Substitutions in a nanobody against a Pseudomonas GGDEF domain

The starting design was a nanobody modelled against a GGDEF domain-containing protein from Pseudomonas sp. KB-10, lying across a set of strands and the helices beside them. The structures are predictions, and every effect on binding comes from a computed assessment of the interface rather than an experiment. Numbering is sequential along each chain.

Target: MPPIRAPLSIAMLDLDHFKQINDSHGHLVGDAVLRHCADHLQQRLRRNDSIGRYGGEEFLLILPGTDASGALELVDQLRQSLTQHPAQIDDKHIALSFSAGVYGSTSSVAEDITAMLLKADTALYRAKHAGRNTQVLATAD

Starting nanobody: QVQLQESGGGLVQAGGSLRLSCAASGSSISDYLVGWYRQAPGKQREFVAISLGKSIIYAGSVKGRFTISRDNAKNTVYLQMNSLEPEDTAVYYCNVYESGQPYWGQGTQVTVSA

Predicted structure:
Amino acid sequence: MPPIRAPLSIAMLDLDHFKQINDSHGHLVGDAVLRHCADHLQQRLRRNDSIGRYGGEEFLLILPGTDASGALELVDQLRQSLTQHPAQIDDKHIALSFSAGVYGSTSSVAEDITAMLLKADTALYRAKHAGRNTQVLATAD
Amino acid sequence: QVQLQESGGGLVQAGGSLRLSCAASGSSISDYLVGWYRQAPGKQREFVAISLGKSIIYAGSVKGRFTISRDNAKNTVYLQMNSLEPEDTAVYYCNVYESGQPYWGQGTQVTVSA
């Protein structure tokens, strides 16, 4: 019998308005905001999930064993949780949100990581232009 | 901007082993998605393995035989290749995704004889 492949999803996250945070508070505060976001998200991920950097204000999630709808639900929960936990840096309370692009594979699609990244990035672009603070599921093509 | 240099390729008999190294300079790669890809003659470059944080994902054709690892202190990524088959013959490339785009090394040739 051929092996059954577990689903794999990824999510590309971009902090909303991060340039404005740097412009208003300086790069040291911006760096602390990035650490707050990374820690906040890491604490709420499951044991087998991973988070890392993808760019200056972008994070990448790898969600093994998770299909598209499960990934979208998880990302939505993470997004809402971040909006409920402003960064507390010195005496500042900085409200945060992120936009996200989500790609979930089926067993037939799982082996082209480069294509998954491109599709998640395209979905992220759509989330940002739909008004930010939301997630968009990538199309299969 | 990050620069990558692969090494460790060569000629090996089927069933043998090789360890590839990918030394990074210009930027730390520790928090970023890194990977190994390969391209056989006349074929498209294909995914072999990626690493991000604790997550490691292998192509089905190499799972159980290949191991990706990192030494963040040396800013280096490795690919341990065991039980090599002639079908593993290819130029092997490492990459890192930084600033939303992939950066590639020049590649190292691996040739597996029957």
């Amino acid at each position: 019998m051929p092996p059954i492949r577990a689903p794999l999803s990824i999510a590309m996250l971009d902090l909303d308005h991060f340039k404005q945070i740097n412009d208003s508070h300086g790069h040291l505060v911006g760096d602390a905001v990035l650490r707050h976001c990374a820690d906040h998200l890491q604490q709420r991920l499951r044991r087998n999930d991973s988070i890392g950097r993808y760019g200056g204000e972008e994070f990448l999630l790898i969600l093994p064993g998770t299909d598209a709808s499960g990934a979208l639900e998880l990302v939505d929960q993470l997004r809402q949780s971040l909006t409920q936990h402003p960064a507390q840096i010195d005496d500042k309370h900085i409200a945060l949100s992120f936009s996200a692009g989500v790609y979930g594979s089926t067993s037939s699609v799982a082996e082209d990581i480069t294509a998954m990244l491109l599709k998640a990035d395209t979905a992220l672009y759509r989330a940002k232009h739909a008004g930010r603070n939301t997630q968009v599921l990538a199309t299969a093509d | 901007q990050v620069q990558l240099q692969e090494s460790g390729g060569g000629l090996v008999q089927a069933g043998g082993s090789l360890r590839l190294s990918c030394a990074a300079s210009g930027s730390s790669i520790s928090d970023y998605l890194v990977g190994w890809y390969r391209q056989a003659p006349g074929k498209q470059r294909e995914f072999v393995a990626i690493s991000l944080g604790k997550s490691i994902i292998y192509a089905g054709s190499v799972k159980g035989r290949f191991t990706i690892s990192r030494d963040n202190a040396k800013n280096t990524v490795y690919l341990q290749m065991n039980s090599l088959e002639p079908e593993d013959t290819a130029v092997y490339y490492c990459n890192v995704y930084e600033s939303g785009q992939p950066y590639w090394g020049q590649g190292t040739q691996v040739t597996v004889s029957a």

CDR2 lay along the target strand running from Ser50 to Arg53, with its Leu52 against target Ile51, Gly52, Leu60 and Ile62. CDR1 covered target Arg53, and the CDR3 backbone hydrogen bonded to that of target Tyr54. Nanobody Phe47 and Ile50 met Ile113 on a target helix. This design was the first baseline.

The first round changed tyrosine 97 to histidine in CDR3, and predicted binding was reduced. Histidine kept the contacts with target Tyr54 and Leu117 and added a hydrogen bond to Tyr54. The contacts do not explain the loss, though the smaller, more polar ring may have covered this hydrophobic patch less well.

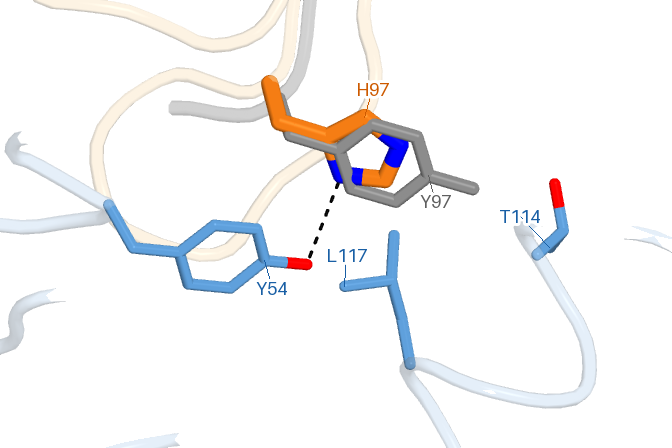
Tyrosine 97 (gray) to histidine (orange), with target Tyr54, Thr114 and Leu117 in blue. Dashes in these pictures mark polar contacts in a single prediction; a bond that most other predictions lack is treated as absent in the text.

Changing glycine 53 to proline in CDR2 was predicted to weaken binding greatly. Glycine had only grazed target Ser50, whereas proline lay against target Tyr54 in a different pose of the nanobody. Proline's restricted backbone probably could not follow the original path along the strand.

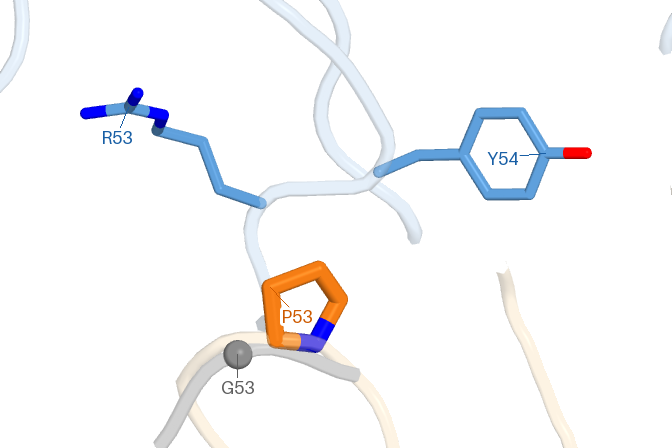
Glycine 53 to proline near target Arg53 and Tyr54, with the earlier nanobody superposed on the new pose.

Serine 55 to threonine in CDR2, with glutamate 98 to serine in CDR3, improved predicted binding and gave a new baseline. Threonine kept serine's hydrogen bonds to target Ser50 and its contact with Ile62, and added a hydrogen bond to the target Asn48 backbone. Position 98 stayed at the fringe of target Tyr54. The new bond may have helped, but neither substitution was tested alone.

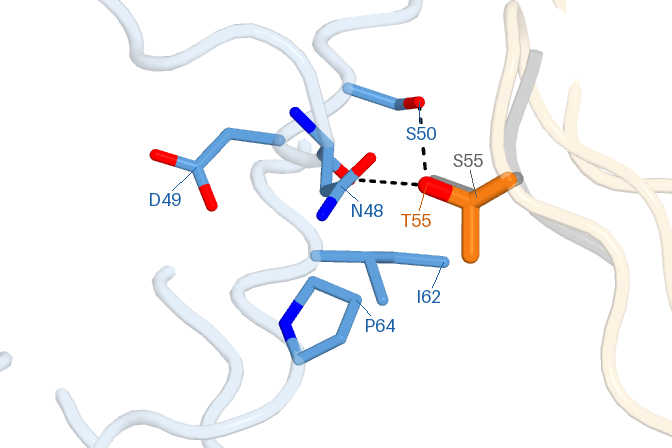
Serine 55 to threonine, with target Asn48, Ser50 and Ile62.

The next round combined threonine 55 to valine and isoleucine 57 to tyrosine in CDR2, and was predicted to be strongly deleterious. Valine rested against target Asp49, Ser50, Ile62 and Pro64, but the hydrogen bonds to Asn48 and Ser50 were gone. Tyrosine met target Leu8 as isoleucine had. Since valine resembles threonine in shape, the missing hydroxyl is a likely cause, although tyrosine's bulk may have contributed.

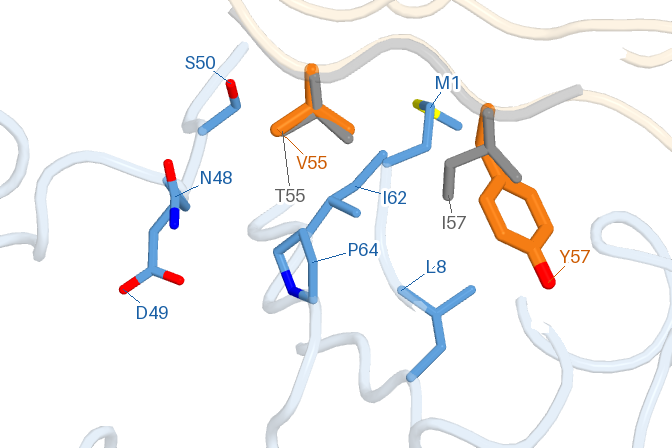
Threonine 55 to valine and isoleucine 57 to tyrosine, with target Leu8, Ser50 and Ile62.

With tyrosine 32 to tryptophan in CDR1 and leucine 52 to glutamate in CDR2, predicted binding was greatly reduced. The variant could not be placed reliably, so its contacts are unknown. Tyr32 had lain against target Arg53 and Tyr54, and Leu52 against Leu60 and Ile62. Burying a carboxylate among those aliphatic side chains would probably be costly, but tryptophan's share cannot be separated.

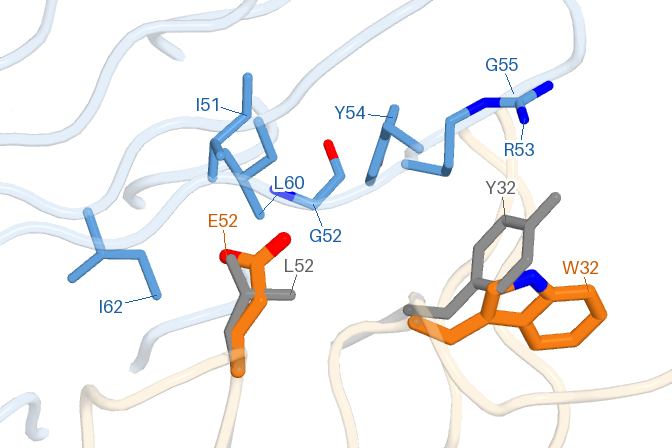
Tyrosine 32 to tryptophan and leucine 52 to glutamate, superposed on the earlier pose, with target Arg53, Tyr54, Leu60 and Ile62.

Leucine 52 to phenylalanine, paired with tyrosine 97 to asparagine, was predicted to weaken binding sharply. Phenylalanine kept leucine's partners. Asparagine still touched target Tyr54 and Leu117 but lacked the hydrogen bond to target Thr114 that Tyr97 made in this baseline, and framework Tyr37 took up that partner. Nanobody Asp31 and Tyr32 also lost their hold on target Arg53, suggesting a disturbance that spread to CDR1.

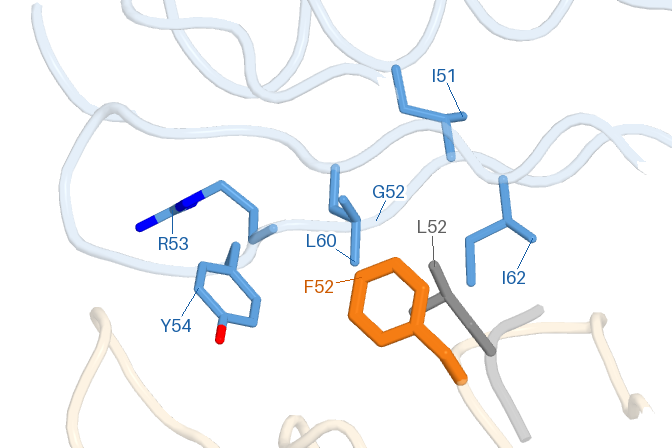
Leucine 52 to phenylalanine, with target Ile51, Gly52, Leu60 and Ile62.

Glycine 53 to aspartate was predicted to be beneficial and was carried forward. Where glycine had offered almost nothing, aspartate leaned on target Ser50 and hydrogen bonded to the Ile51 backbone. A short polar side chain seems well suited to the exposed backbone of this strand. Elsewhere, nanobody Leu33 gained contact with target Leu117, while nanobody Lys54 lost a hydrogen bond to the target Arg47 backbone.

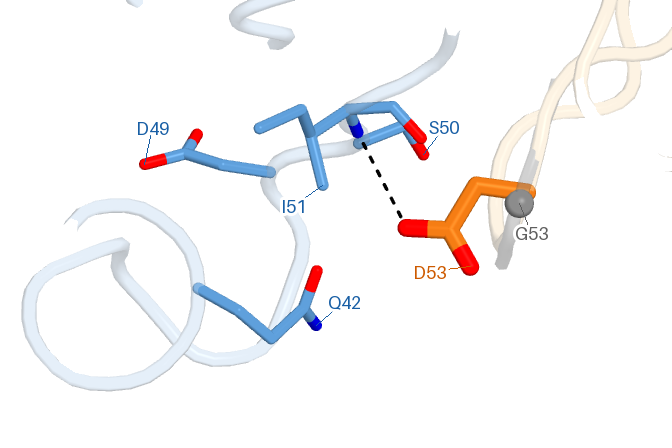
Glycine 53 to aspartate, with target Ser50 and Ile51.

In CDR3, serine 99 to asparagine and glycine 100 to arginine together improved predicted binding, and both entered the baseline. Both positions kept their backbone hydrogen bonds with target Tyr54. Arginine also lay along Tyr54 and Glu58 and formed salt bridges with target Glu58 and Asp121. Pairing with these acids plausibly outweighed repulsion from nearby target Lys128, though this round did not isolate the arginine.

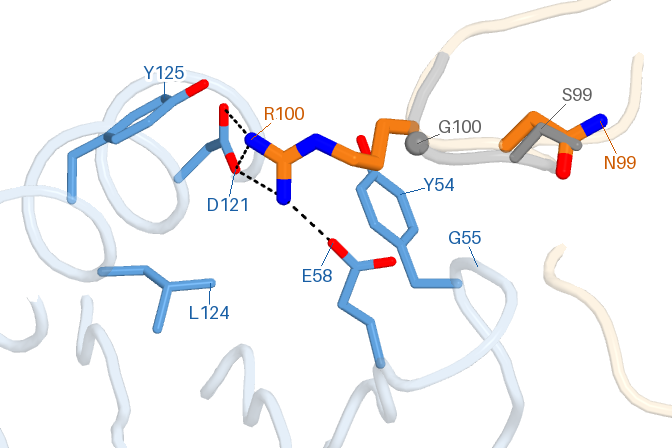
Serine 99 to asparagine and glycine 100 to arginine, with target Tyr54, Glu58 and Asp121.

Aspartate 53 to glutamate left predicted binding essentially unchanged, so aspartate stayed. The longer side chain preserved the contacts with target Ser50 and the Ile51 backbone, and reached target Gln42 with a further hydrogen bond. Any gain there may have been offset by the cost of ordering a more flexible residue.

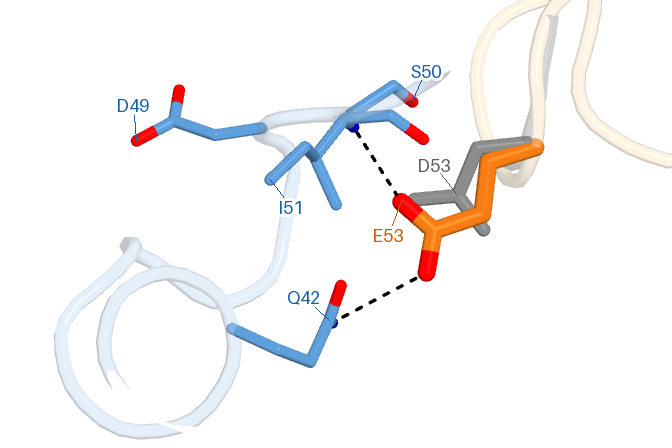
Aspartate 53 to glutamate, with target Gln42, Ser50 and Ile51.

Tyrosine 32 to glutamate was predicted to be deleterious. The ring had covered target Arg53 and Tyr54, whereas glutamate scarcely reached Arg53 and formed no salt bridge. Aromatic surface apparently served better here than an opposite charge.

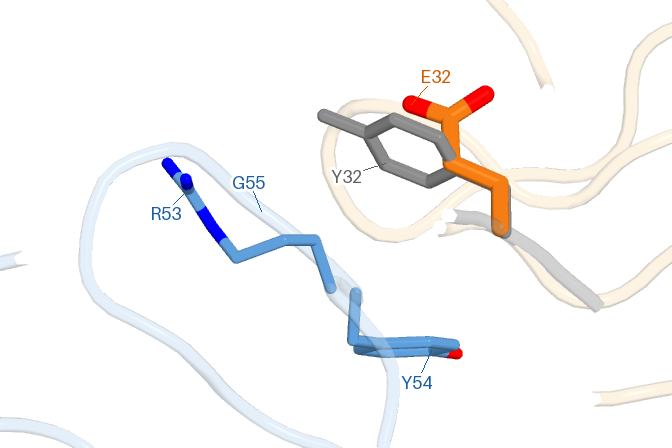
Tyrosine 32 to glutamate, with target Arg53 and Tyr54.

The substitution of asparagine 99 to aspartate was predicted to be about neutral and was not kept. Both residues bonded to target Tyr54 backbone to backbone, which probably explains why the side chain's charge mattered little.

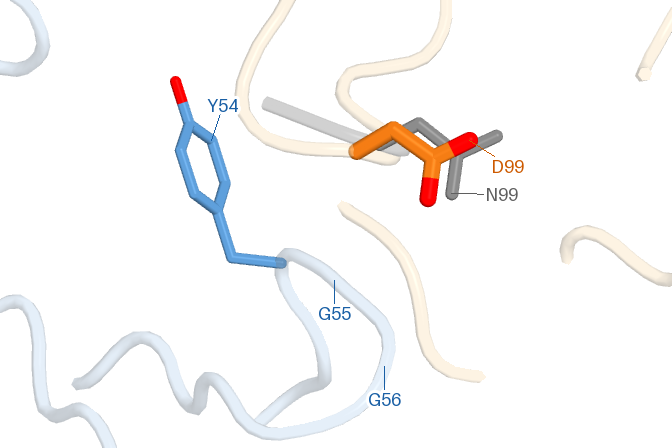
Asparagine 99 to aspartate, with target Tyr54, Gly55 and Gly56.

A round combining isoleucine 50 to glutamine and aspartate 53 to valine in CDR2 reduced predicted binding. Glutamine stayed against target Ile113 and added hydrogen bonds to its backbone and to Thr114. Valine, however, lost the bond to target Ile51, and neighbouring nanobody Leu52 and Lys54 also lost contacts along that strand. The gains on the helix seem not to have paid for a loosened CDR2.

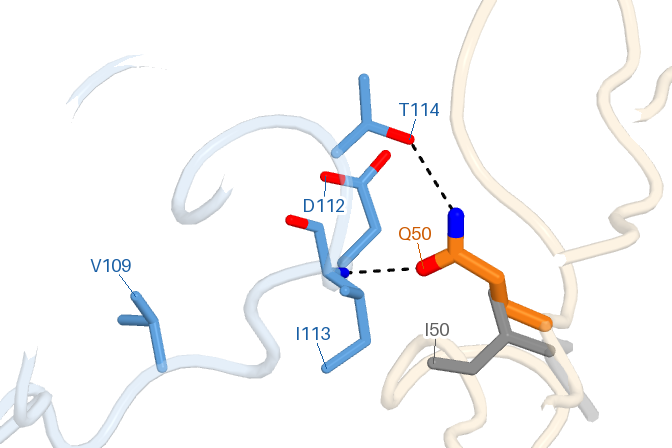
Isoleucine 50 to glutamine, with target Asp112, Ile113 and Thr114.

Aspartate 53 to serine with tyrosine 97 to proline was predicted to be severely deleterious. Serine touched target Ser50 without bonding to Ile51, and proline kept target Tyr54 but gave up Leu117 and Thr114. The pose shifted, and nanobody Ile57 left target Leu8, perhaps because anchors on both strand and helix had been removed together.

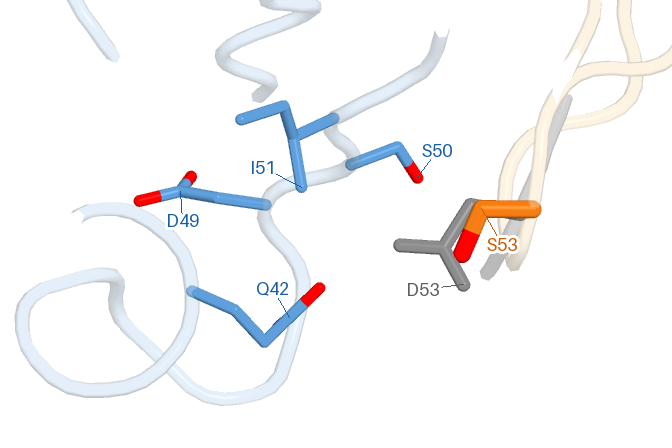
Aspartate 53 to serine, with target Ser50 and Ile51.

Returning aspartate 53 to glycine and arginine 100 to glycine was predicted to weaken binding. The backbone bond from position 100 to target Tyr54 survived, but the salt bridges to target Glu58 and Asp121 disappeared, as did position 53's bond to Ile51. This fits the earlier gains having come from these side chains, without showing how much each supplied.

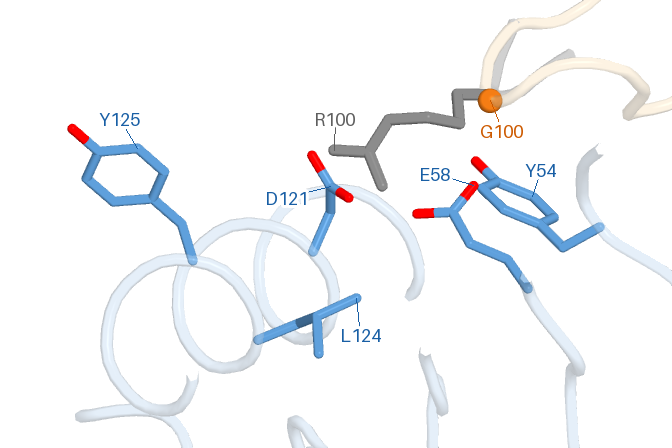
Arginine 100 to glycine, with target Tyr54, Glu58 and Asp121.

When the only substitution was arginine 100 to tyrosine, predicted binding was reduced. The ring still lay against target Tyr54 and Glu58, but the salt bridges and the backbone bond to Tyr54 were lost. Bulk alone appears insufficient beside this acidic patch.

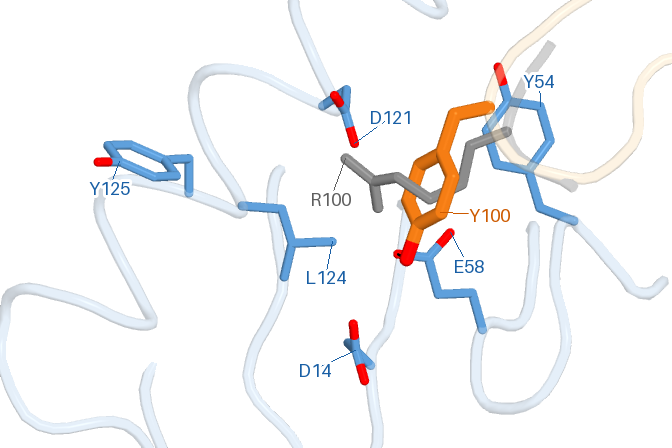
Arginine 100 to tyrosine, with target Tyr54, Glu58 and Asp121.

Leucine 52 to phenylalanine together with aspartate 53 to glycine was predicted to be deleterious. Phenylalanine retained leucine's contacts and added side-chain contact with target Ser50, while glycine gave up the bond to target Ile51. Losing aspartate could account for the result, so phenylalanine's own effect remained uncertain.

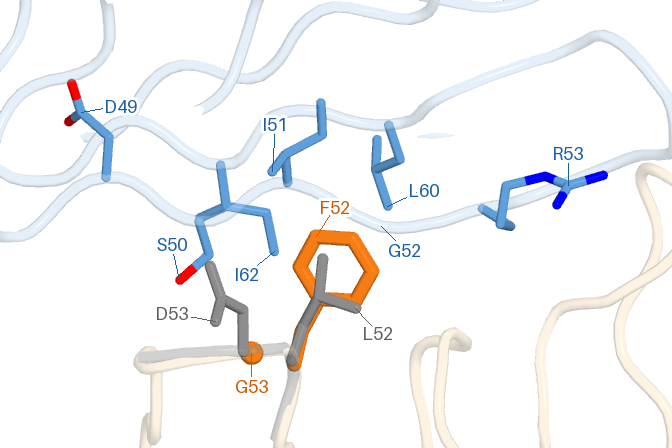
Leucine 52 to phenylalanine and aspartate 53 to glycine, with target Ser50, Ile51, Leu60 and Ile62.

In CDR1, tyrosine 32 to glutamate and leucine 33 to alanine greatly reduced predicted binding. Glutamate only brushed target Arg53 and Tyr54, alanine largely lost leucine's contact with target Leu60, and nanobody Arg100 lost its backbone bond to Tyr54. The drop exceeded that for glutamate alone, suggesting that Leu33 supplied useful hydrophobic support.

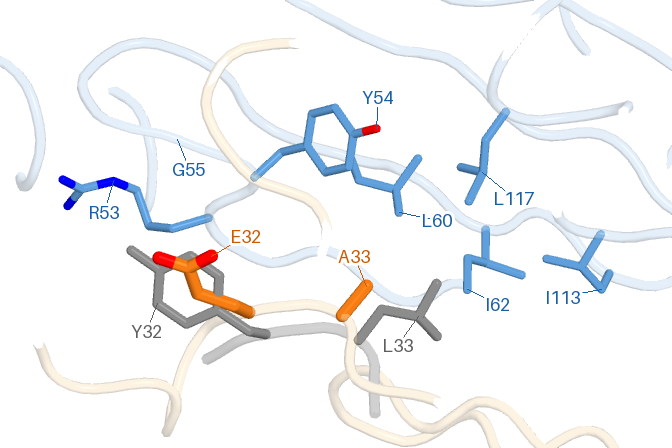
Tyrosine 32 to glutamate and leucine 33 to alanine, with target Arg53, Tyr54 and Leu60.

The best design carried glycine 53 to aspartate, serine 55 to threonine, glutamate 98 to serine, serine 99 to asparagine and glycine 100 to arginine. Its predicted binding was greatly improved over the start, and its interface was modelled with confidence.

Final nanobody: QVQLQESGGGLVQAGGSLRLSCAASGSSISDYLVGWYRQAPGKQREFVAISLDKTIIYAGSVKGRFTISRDNAKNTVYLQMNSLEPEDTAVYYCNVYSNRQPYWGQGTQVTVSA

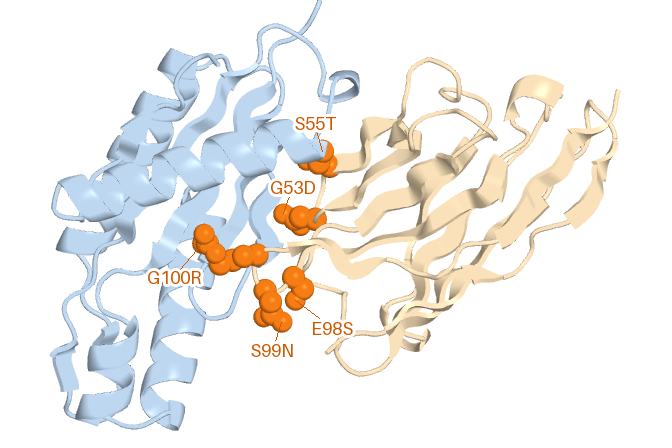
The final complex, with the target pale blue, the nanobody pale orange and the substituted side chains as orange spheres.

The predictions favor a binder whose CDR2 follows the target strand around Ser50 and Ile51. That means a hydrophobic residue such as leucine at position 52 over target Leu60 and Ile62, aspartate or glutamate at 53 for the Ile51 backbone, and a small hydroxyl-bearing residue at 55 for Ser50. In CDR1 they favor tyrosine at 32 against target Arg53 and Tyr54, and leucine at 33 against Leu60. In CDR3 they favor tyrosine at 97, spanning target Tyr54 and the helix, and arginine at 100 for Glu58 and Asp121, while position 99 accepted either asparagine or aspartate.

The predictions argue against proline or glycine at 53, glutamate at 32, smaller residues at 97 and loss of the positive charge at 100. Paired substitutions also cast doubt on a charge at 52, a shortened side chain at 33 and removal of the hydroxyl at 55. An extra hydrogen bond did not by itself ensure better predicted binding.